Client: My target is an Ig-like domain-containing protein from Nonomuraea, possibly just one domain of it. Where does my minibinder sit?

Target sequence: MHMAWIIVVAAAAAPQTPAPHAPAALACHAATPAGDPLTFSPSVGLTPRRVTARGHLELTGCVSPDGTATALSSGWVAVKATALASCTSTRQVRGSAVITWFGLDGRPVGTSKLRVRADGLAVQRPADSLLTGSVTAGPLAGERVSGGVTPATPLLVCATQGMTGLPGSGRVTFG

Starting design: MDIKSLEDLKAYGRDEFAKLRDEEPGDREELRAAFLSFMDIVFDIFDDDDDDADDEIYAKFGDEFSALFNDVLAALN

The two are predicted to dock like this:
Amino acid sequence: MHMAWIIVVAAAAAPQTPAPHAPAALACHAATPAGDPLTFSPSVGLTPRRVTARGHLELTGCVSPDGTATALSSGWVAVKATALASCTSTRQVRGSAVITWFGLDGRPVGTSKLRVRADGLAVQRPADSLLTGSVTAGPLAGERVSGGVTPATPLLVCATQGMTGLPGSGRVTFG
Amino acid sequence: MDIKSLEDLKAYGRDEFAKLRDEEPGDREELRAAFLSFMDIVFDIFDDDDDDADDEIYAKFGDEFSALFNDVLAALN
């Protein structure tokens, strides 16, 4: 114990944040669209149960910090996933998504397919990990995806009435 | 709708976009909404399982439809 402690202290002499030279391939703002919400069936409530999430996310303000995906300015996501979900936890997320990408001129420039997988024990609200997984085809193929949408629905409303729709916003990163 | 393959779906989509071009050259937003709705139909019909084997076909299909959309949009201007 004491010898290992001394070595650990010396190794921790210069703890650093991750190096900035590992930037993401793409980072976007994400939101559920007002007229086409993401929904759960059955509704999410206090007791964990398997639900299906279906609907859309809008990706906007996309930037490519590593410069590899500068043509991708916005996207429209169709997602279908299942999860073991409650108002306070989401586990065993699996599904797929398709992203239609648009350039700055608003023209479509390609389509990506995503494999959605999140199987952690981390406390997450429904949809916090909706786009967690990997891009399997199209632009950004091979990149890991993380992020989702933070629900705007208050916990008390979810707990007492359930949650069938998901208004909210967040961030999604690729790579 | 009798769609059994990706090729059937492409033929259906070409017909729908040709109608928009020929009968009523809708505005850009209507064309975009039709395109995205069609991609939703593709996703709903062919996403019956999580099999990755078809993922390249989905991406290629999206590329072909993006090109078709851009051709129709150019004809509107």

Consultant: Its second and third helices lie across a face of strands and an adjoining loop. The target offers nonpolar surface around Trp76, Val98, Phe102 and Pro108, along with positively charged Arg54, Lys80, Arg107, Lys113, Arg115 and Arg117. All structures and outcomes here come from computation, not an assay. Each variant changes one binder residue in the best design so far and is compared with that design.

Client: Take p.Glu56Met, in helix 3. The glutamate only grazes the target's Ala137.

Consultant: Predicted binding is about the same, so the change is not kept. Methionine finds no lasting contact, suggesting that this position matters little, although binder Asp49 gains a salt bridge to target Arg117.

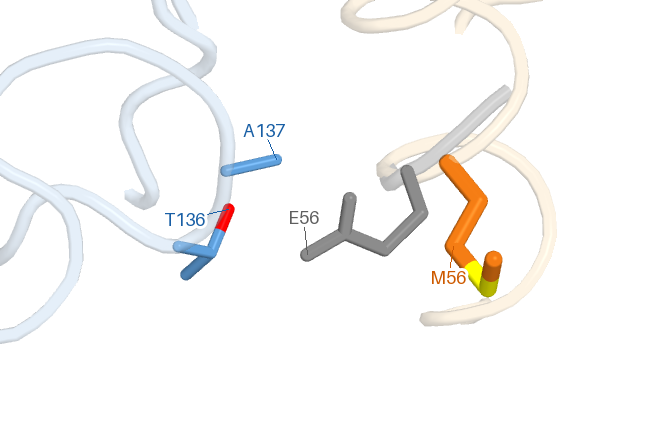
The change p.Glu56Met near Thr136 and Ala137, with the old side chain gray, the new one orange and target residues blue. Dashes in these pictures mark polar contacts in a single prediction; only those that persist from model to model count as bonds in the text.

Client: What about p.Tyr58Arg? This helix 3 tyrosine rests against the target's Lys113.

Consultant: That is predicted to weaken binding, and the model cannot place the binder reliably. An aromatic ring suits lysine's long hydrocarbon stem, whereas arginine probably brings like charges together.

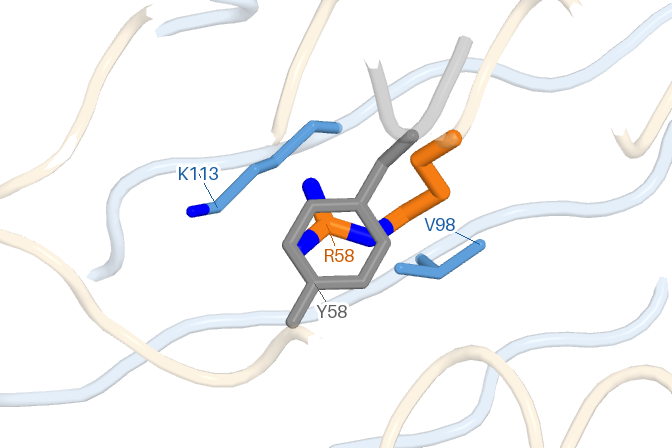
The change p.Tyr58Arg with target Val98 and Lys113.

Client: And p.Leu73Met, near the end of helix 3, where leucine leans on the target's Arg107?

Consultant: Predicted binding hardly moves, and leucine stays. Methionine only brushes Arg107, so a looser contact from a flexible side chain seems tolerable.

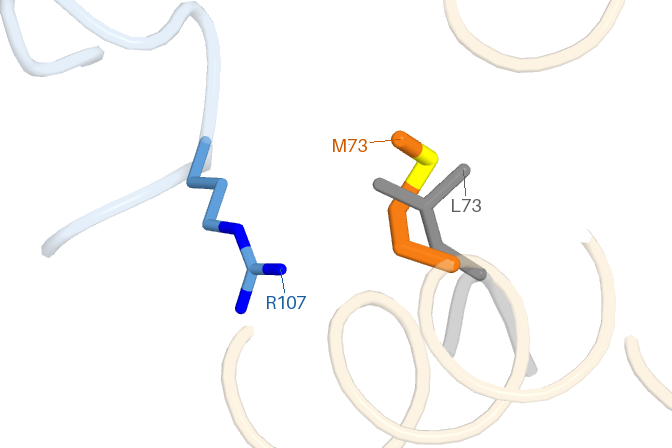
The change p.Leu73Met beside target Arg107.

Client: In helix 2, Leu36 nestles against the target's Trp76, Thr100 and Phe102. What does p.Leu36Lys do?

Consultant: The variant is predicted to bind more weakly, with no dependable arrangement of the complex. Burying a charge against that largely nonpolar patch is probably costly.

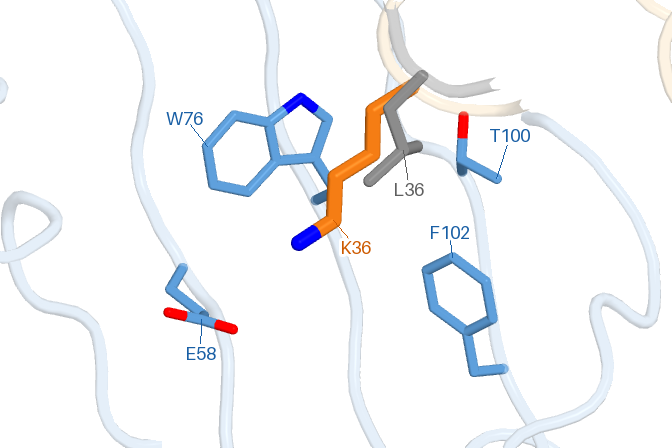
The change p.Leu36Lys among target Glu58, Trp76, Thr100 and Phe102.

Client: How about p.Ser66Val? The serine, in helix 3, touches the target's Pro108.

Consultant: Predicted binding is essentially unchanged. Valine reaches target Val109 and Gly110 as well as Pro108, and binder Asp54 gains a salt bridge to target Lys113. More contacts need not mean a better design, and serine stays.

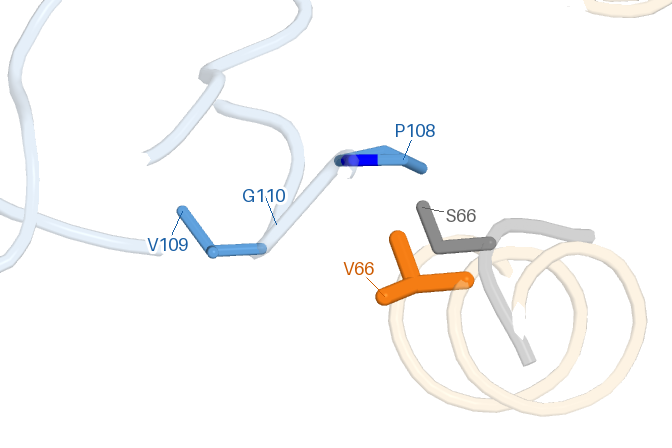
The change p.Ser66Val against target Pro108, Val109 and Gly110.

Client: Arg32, in helix 2, lies against the target's Phe102. What happens with p.Arg32Tyr?

Consultant: Predicted binding is weaker, and the binder's placement becomes uncertain. Arginine can lay its flat, charged tip against an aromatic ring, an interaction tyrosine may not replace.

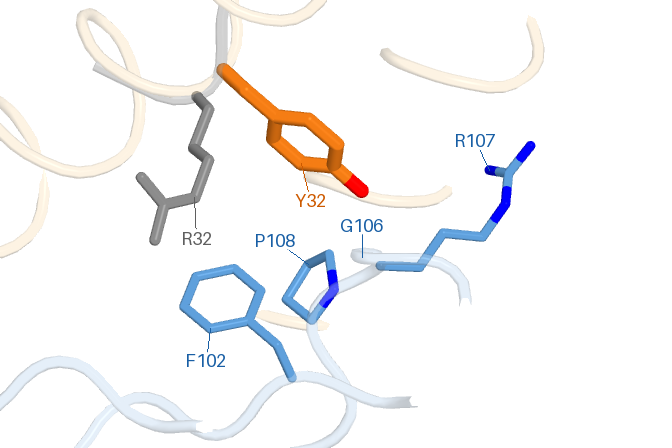
The change p.Arg32Tyr, laid onto the earlier design's pose, with target Phe102, Gly106, Arg107 and Pro108.

Client: What of p.Gly62Arg, in helix 3? The glycine scarcely meets the target's Thr111.

Consultant: It is predicted to weaken binding sharply, leaving no trustworthy pose. Glycine probably lets the helix approach the strand closely, with little room for a long, charged side chain.

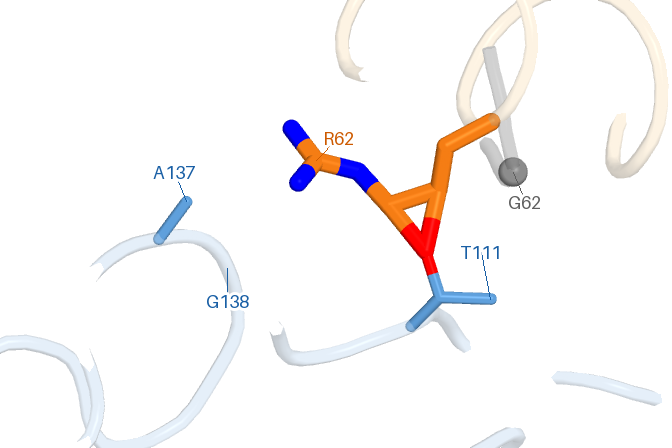
The change p.Gly62Arg near target Thr111, Ala137 and Gly138.

Client: Consider p.Phe43Asp. This helix 2 ring covers the target's Ala78, Val79, Lys80, Ser96, Ala97 and Val98.

Consultant: Predicted binding is far weaker, and no convincing complex emerges. A short, charged aspartate presumably cannot replace that broad nonpolar packing across neighboring strands, even with a lysine nearby.

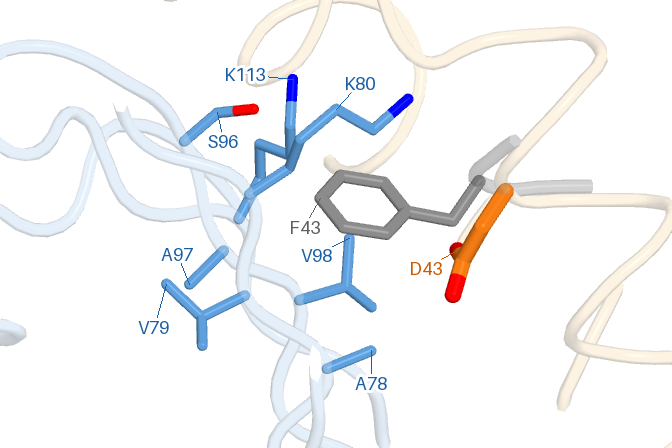
The change p.Phe43Asp, laid onto the earlier design's pose, with target Ala78, Val79, Lys80, Ser96, Ala97, Val98 and Lys113.

Client: And p.Arg32Leu, at the arginine that meets the target's Phe102?

Consultant: This variant is predicted to bind much more weakly, and its position on the target is unresolved. Simply offering Phe102 a greasy neighbor seems insufficient; arginine's reach or charge may matter.

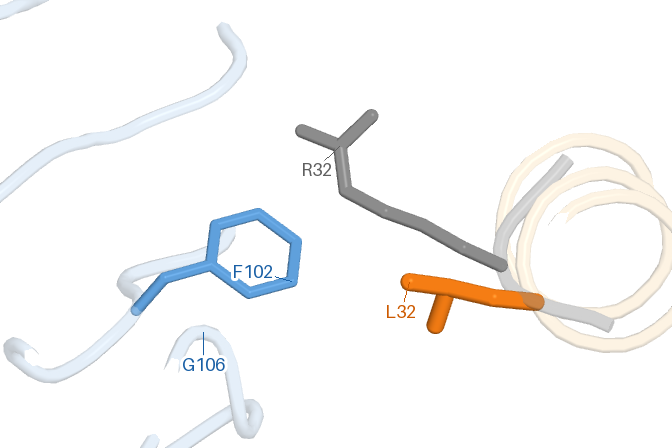
The change p.Arg32Leu, laid onto the earlier design's pose, with target Phe102 and Gly106.

Client: Arg28, in helix 2, hydrogen-bonds to the backbone of target Asp105 but sits near the like charge of target Arg107. What about p.Arg28Leu?

Consultant: The predictions show little difference in binding, so arginine stays. Leucine settles against target Gly106, while binder Asp54 pairs with target Lys113 and binder Phe69 reaches Arg107. Losing the hydrogen bond and relieving the repulsion may roughly cancel.

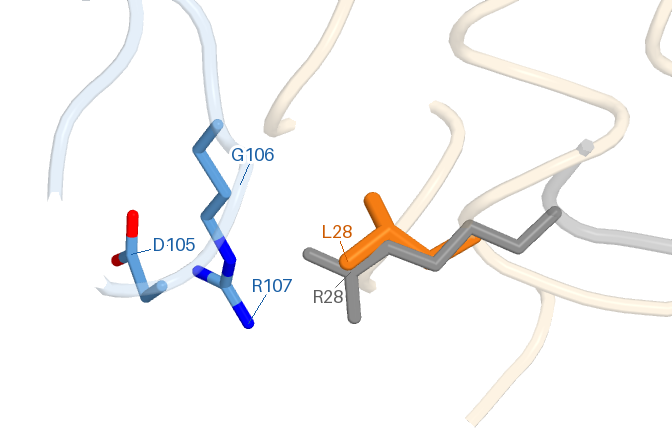
The change p.Arg28Leu beside target Asp105, Gly106 and Arg107.

Client: How does p.Phe35Tyr fare? The helix 2 phenylalanine contacts the target's Thr100 and Pro108.

Consultant: Predicted binding holds level, and the change is not adopted. Tyrosine keeps both contacts, so the ring probably does the work while the hydroxyl adds little.

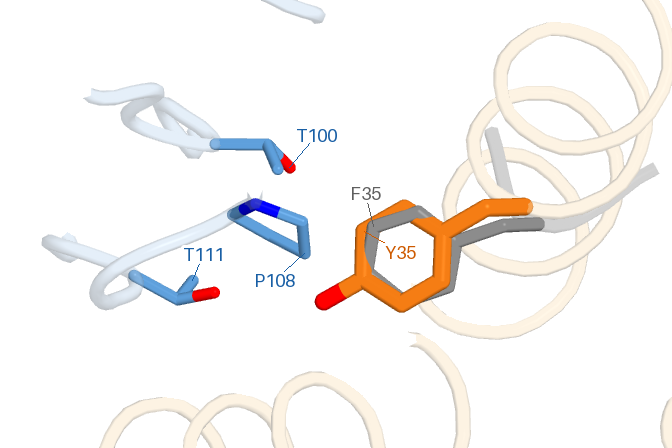
The change p.Phe35Tyr with target Thr100, Pro108 and Thr111.

Client: What about p.Asp63Asn, in helix 3, where aspartate just skims the target's Gly110?

Consultant: It is predicted to strengthen binding, making this the best design so far, and Asn63 carries forward. Asparagine lightly touches target Gly110 and Thr111, which hardly explains the gain. A neutral amide may be easier than a charge to hold near the target's backbone.

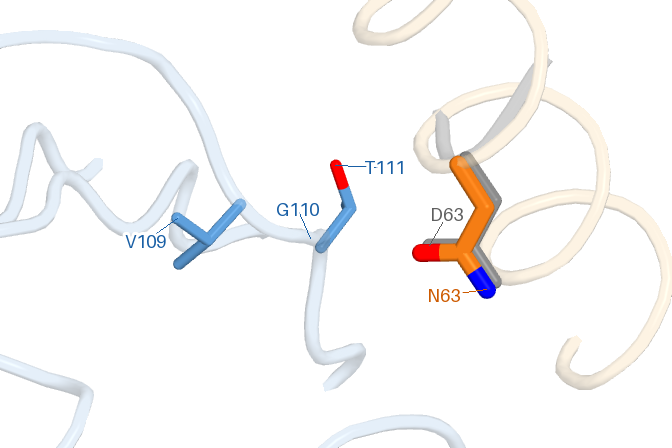
The change p.Asp63Asn near target Val109, Gly110 and Thr111.

Client: And p.Leu73Phe, replacing the leucine against the target's Arg107?

Consultant: Predicted binding is weaker. Phenylalanine still lies against Arg107, but binder Asn70 loses its packing with target Pro108. Since methionine is tolerated, the rigid, bulky ring may be disturbing the neighboring fit.

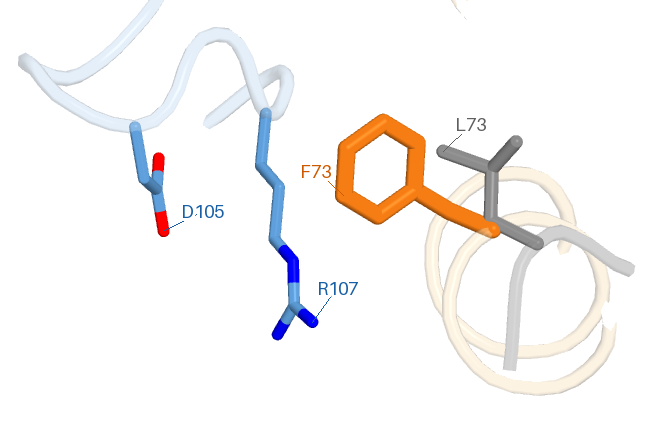
The change p.Leu73Phe with target Asp105 and Arg107.

Client: What does p.Arg32Phe do to the arginine's contact with target Phe102?

Consultant: It is predicted to weaken binding greatly, again without a reliable pose. Tyrosine, leucine and phenylalanine all lack arginine's positive charge and long, flexible stem, though these variants cannot tell us which feature matters.

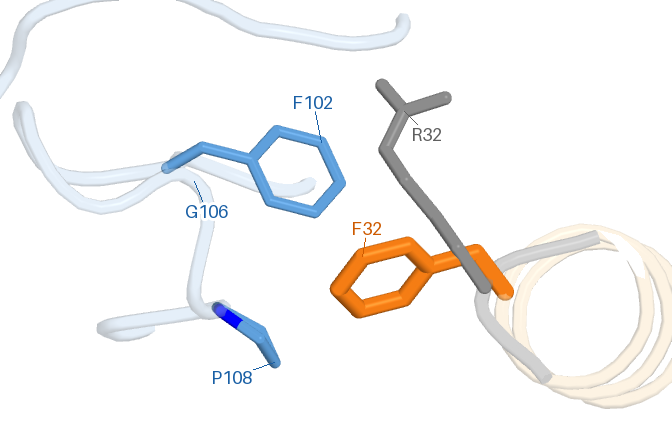
The change p.Arg32Phe with target Phe102, Gly106 and Pro108.

Client: Phe69, in helix 3, presses on the target's Pro108. What about p.Phe69Gly?

Consultant: The variant is predicted to bind more weakly. Glycine makes no lasting contact. Farther away, binder Asp49 loses a backbone hydrogen bond to target Arg117, and binder Asp55 stops packing against target Lys113 and Thr136. Removing the ring, and perhaps loosening the helix, seems to unsettle the wider interface.

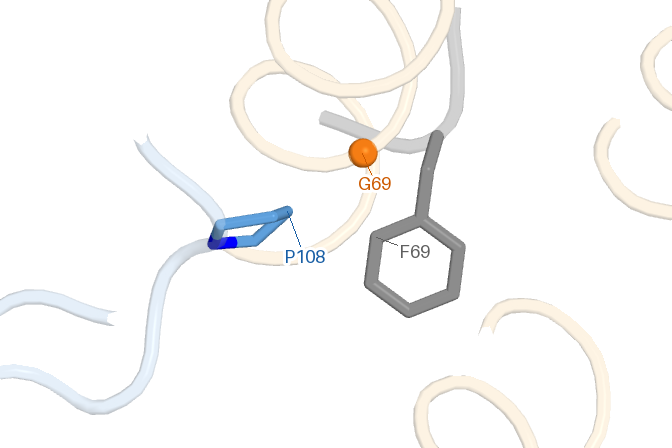
The change p.Phe69Gly beside target Pro108.

Client: How about p.Asn70Trp? This helix 3 asparagine touches the target's Arg107 and Pro108 and hydrogen-bonds to the proline's backbone.

Consultant: Predicted binding is weaker. Tryptophan touches both residues but lacks the hydrogen bond. Binder Leu73 loses target Arg107, binder Ala59 loses target Ala137, and binder Asp55 shifts its packing from Lys113 to Ala137. The large ring may be nudging the helix out of place.

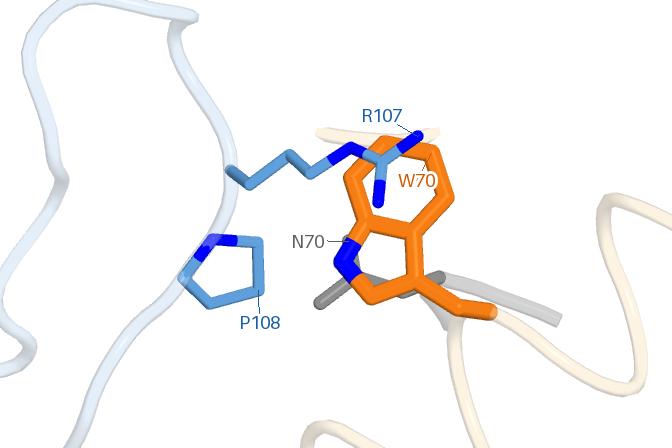
The change p.Asn70Trp against target Arg107 and Pro108.

Client: And p.Lys10Glu, in helix 1, where lysine has no consistent contact with the target?

Consultant: This variant is predicted to bind more tightly and becomes the best design so far, with Glu10 joining Asn63. The glutamate makes no steady contact either. Elsewhere, binder Met39 meets target Thr111, binder Asp55 replaces Ala59 against target Ala137, and binder Asn70 trades its Pro108 contacts for a hydrogen bond to target Arg107. Those shifts offer no clear explanation, but a more negative binder may suit this positively charged site.

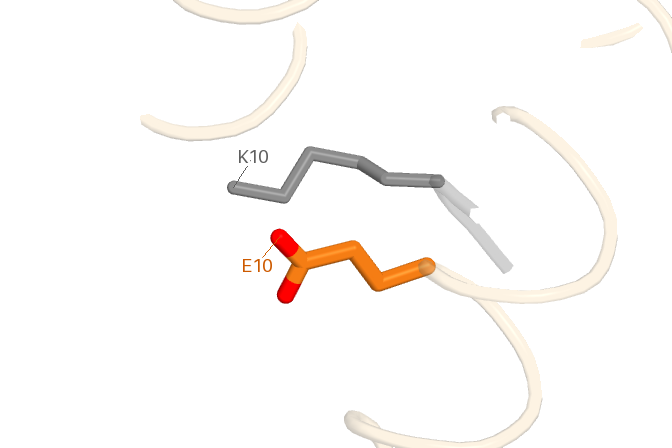
The change p.Lys10Glu, with no target residue close enough to be drawn.

Client: What about p.Asp50Glu, in the loop between helices 2 and 3? In the best design so far, the aspartate only brushes the target's Arg94, Arg115 and Arg117.

Consultant: Predicted binding is stronger, so Glu50 is kept too. It only skims Arg115 and Arg117, and binder Asp55 loses its contact with target Ala137, so the contacts do not account for the gain. The longer side chain might position its charge better near the arginines.

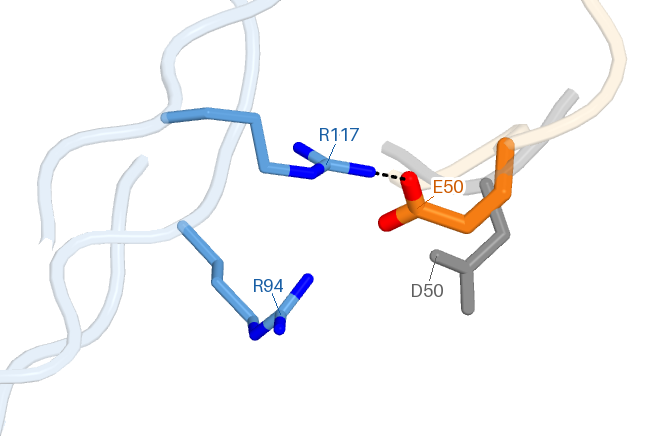
The change p.Asp50Glu near target Arg94 and Arg117.

Client: Which design comes out best overall?

Consultant: The one combining p.Lys10Glu, p.Asp50Glu and p.Asp63Asn. It is predicted to bind far more tightly than the starting design, with a confidently modelled interface.

Final design: MDIKSLEDLEAYGRDEFAKLRDEEPGDREELRAAFLSFMDIVFDIFDDDEDDADDEIYAKFGNEFSALFNDVLAALN

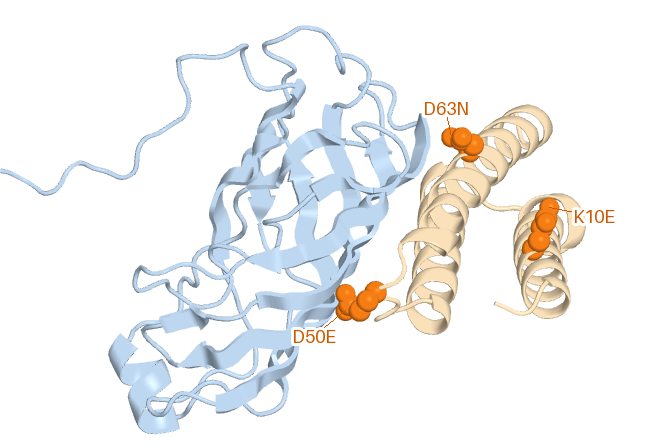
The whole final complex, with the target pale blue, the binder pale orange and side chains that differ from the start as orange spheres.

Client: So what does this target want from a binder?

Consultant: The predictions favor keeping the binder's nonpolar core contacts: Phe43 across the strands around target Val98, Leu36 against Trp76 and Phe102, an aromatic ring at position 35 and Phe69 against Pro108, and Tyr58 along Lys113. They also favor arginine at position 32 beside target Phe102, glycine at 62, the compact, polar Asn70, and leucine or methionine at 73.

Around that core, the modelled interface pairs binder Asp40 with target His56, Asp44 with Arg54, Asp47 with Lys80 and Asp55 with Lys113, although no variant changes these aspartates. The predicted gains come from positions with little or no direct contact: a neutral amide at 63 and glutamates at 10 and 50.

The predictions argue against charges at binder positions 36 and 43, arginine at 58 or 62, aromatic or greasy replacements for Arg32, stripping the ring from 69, and bulky rings at 70 or 73.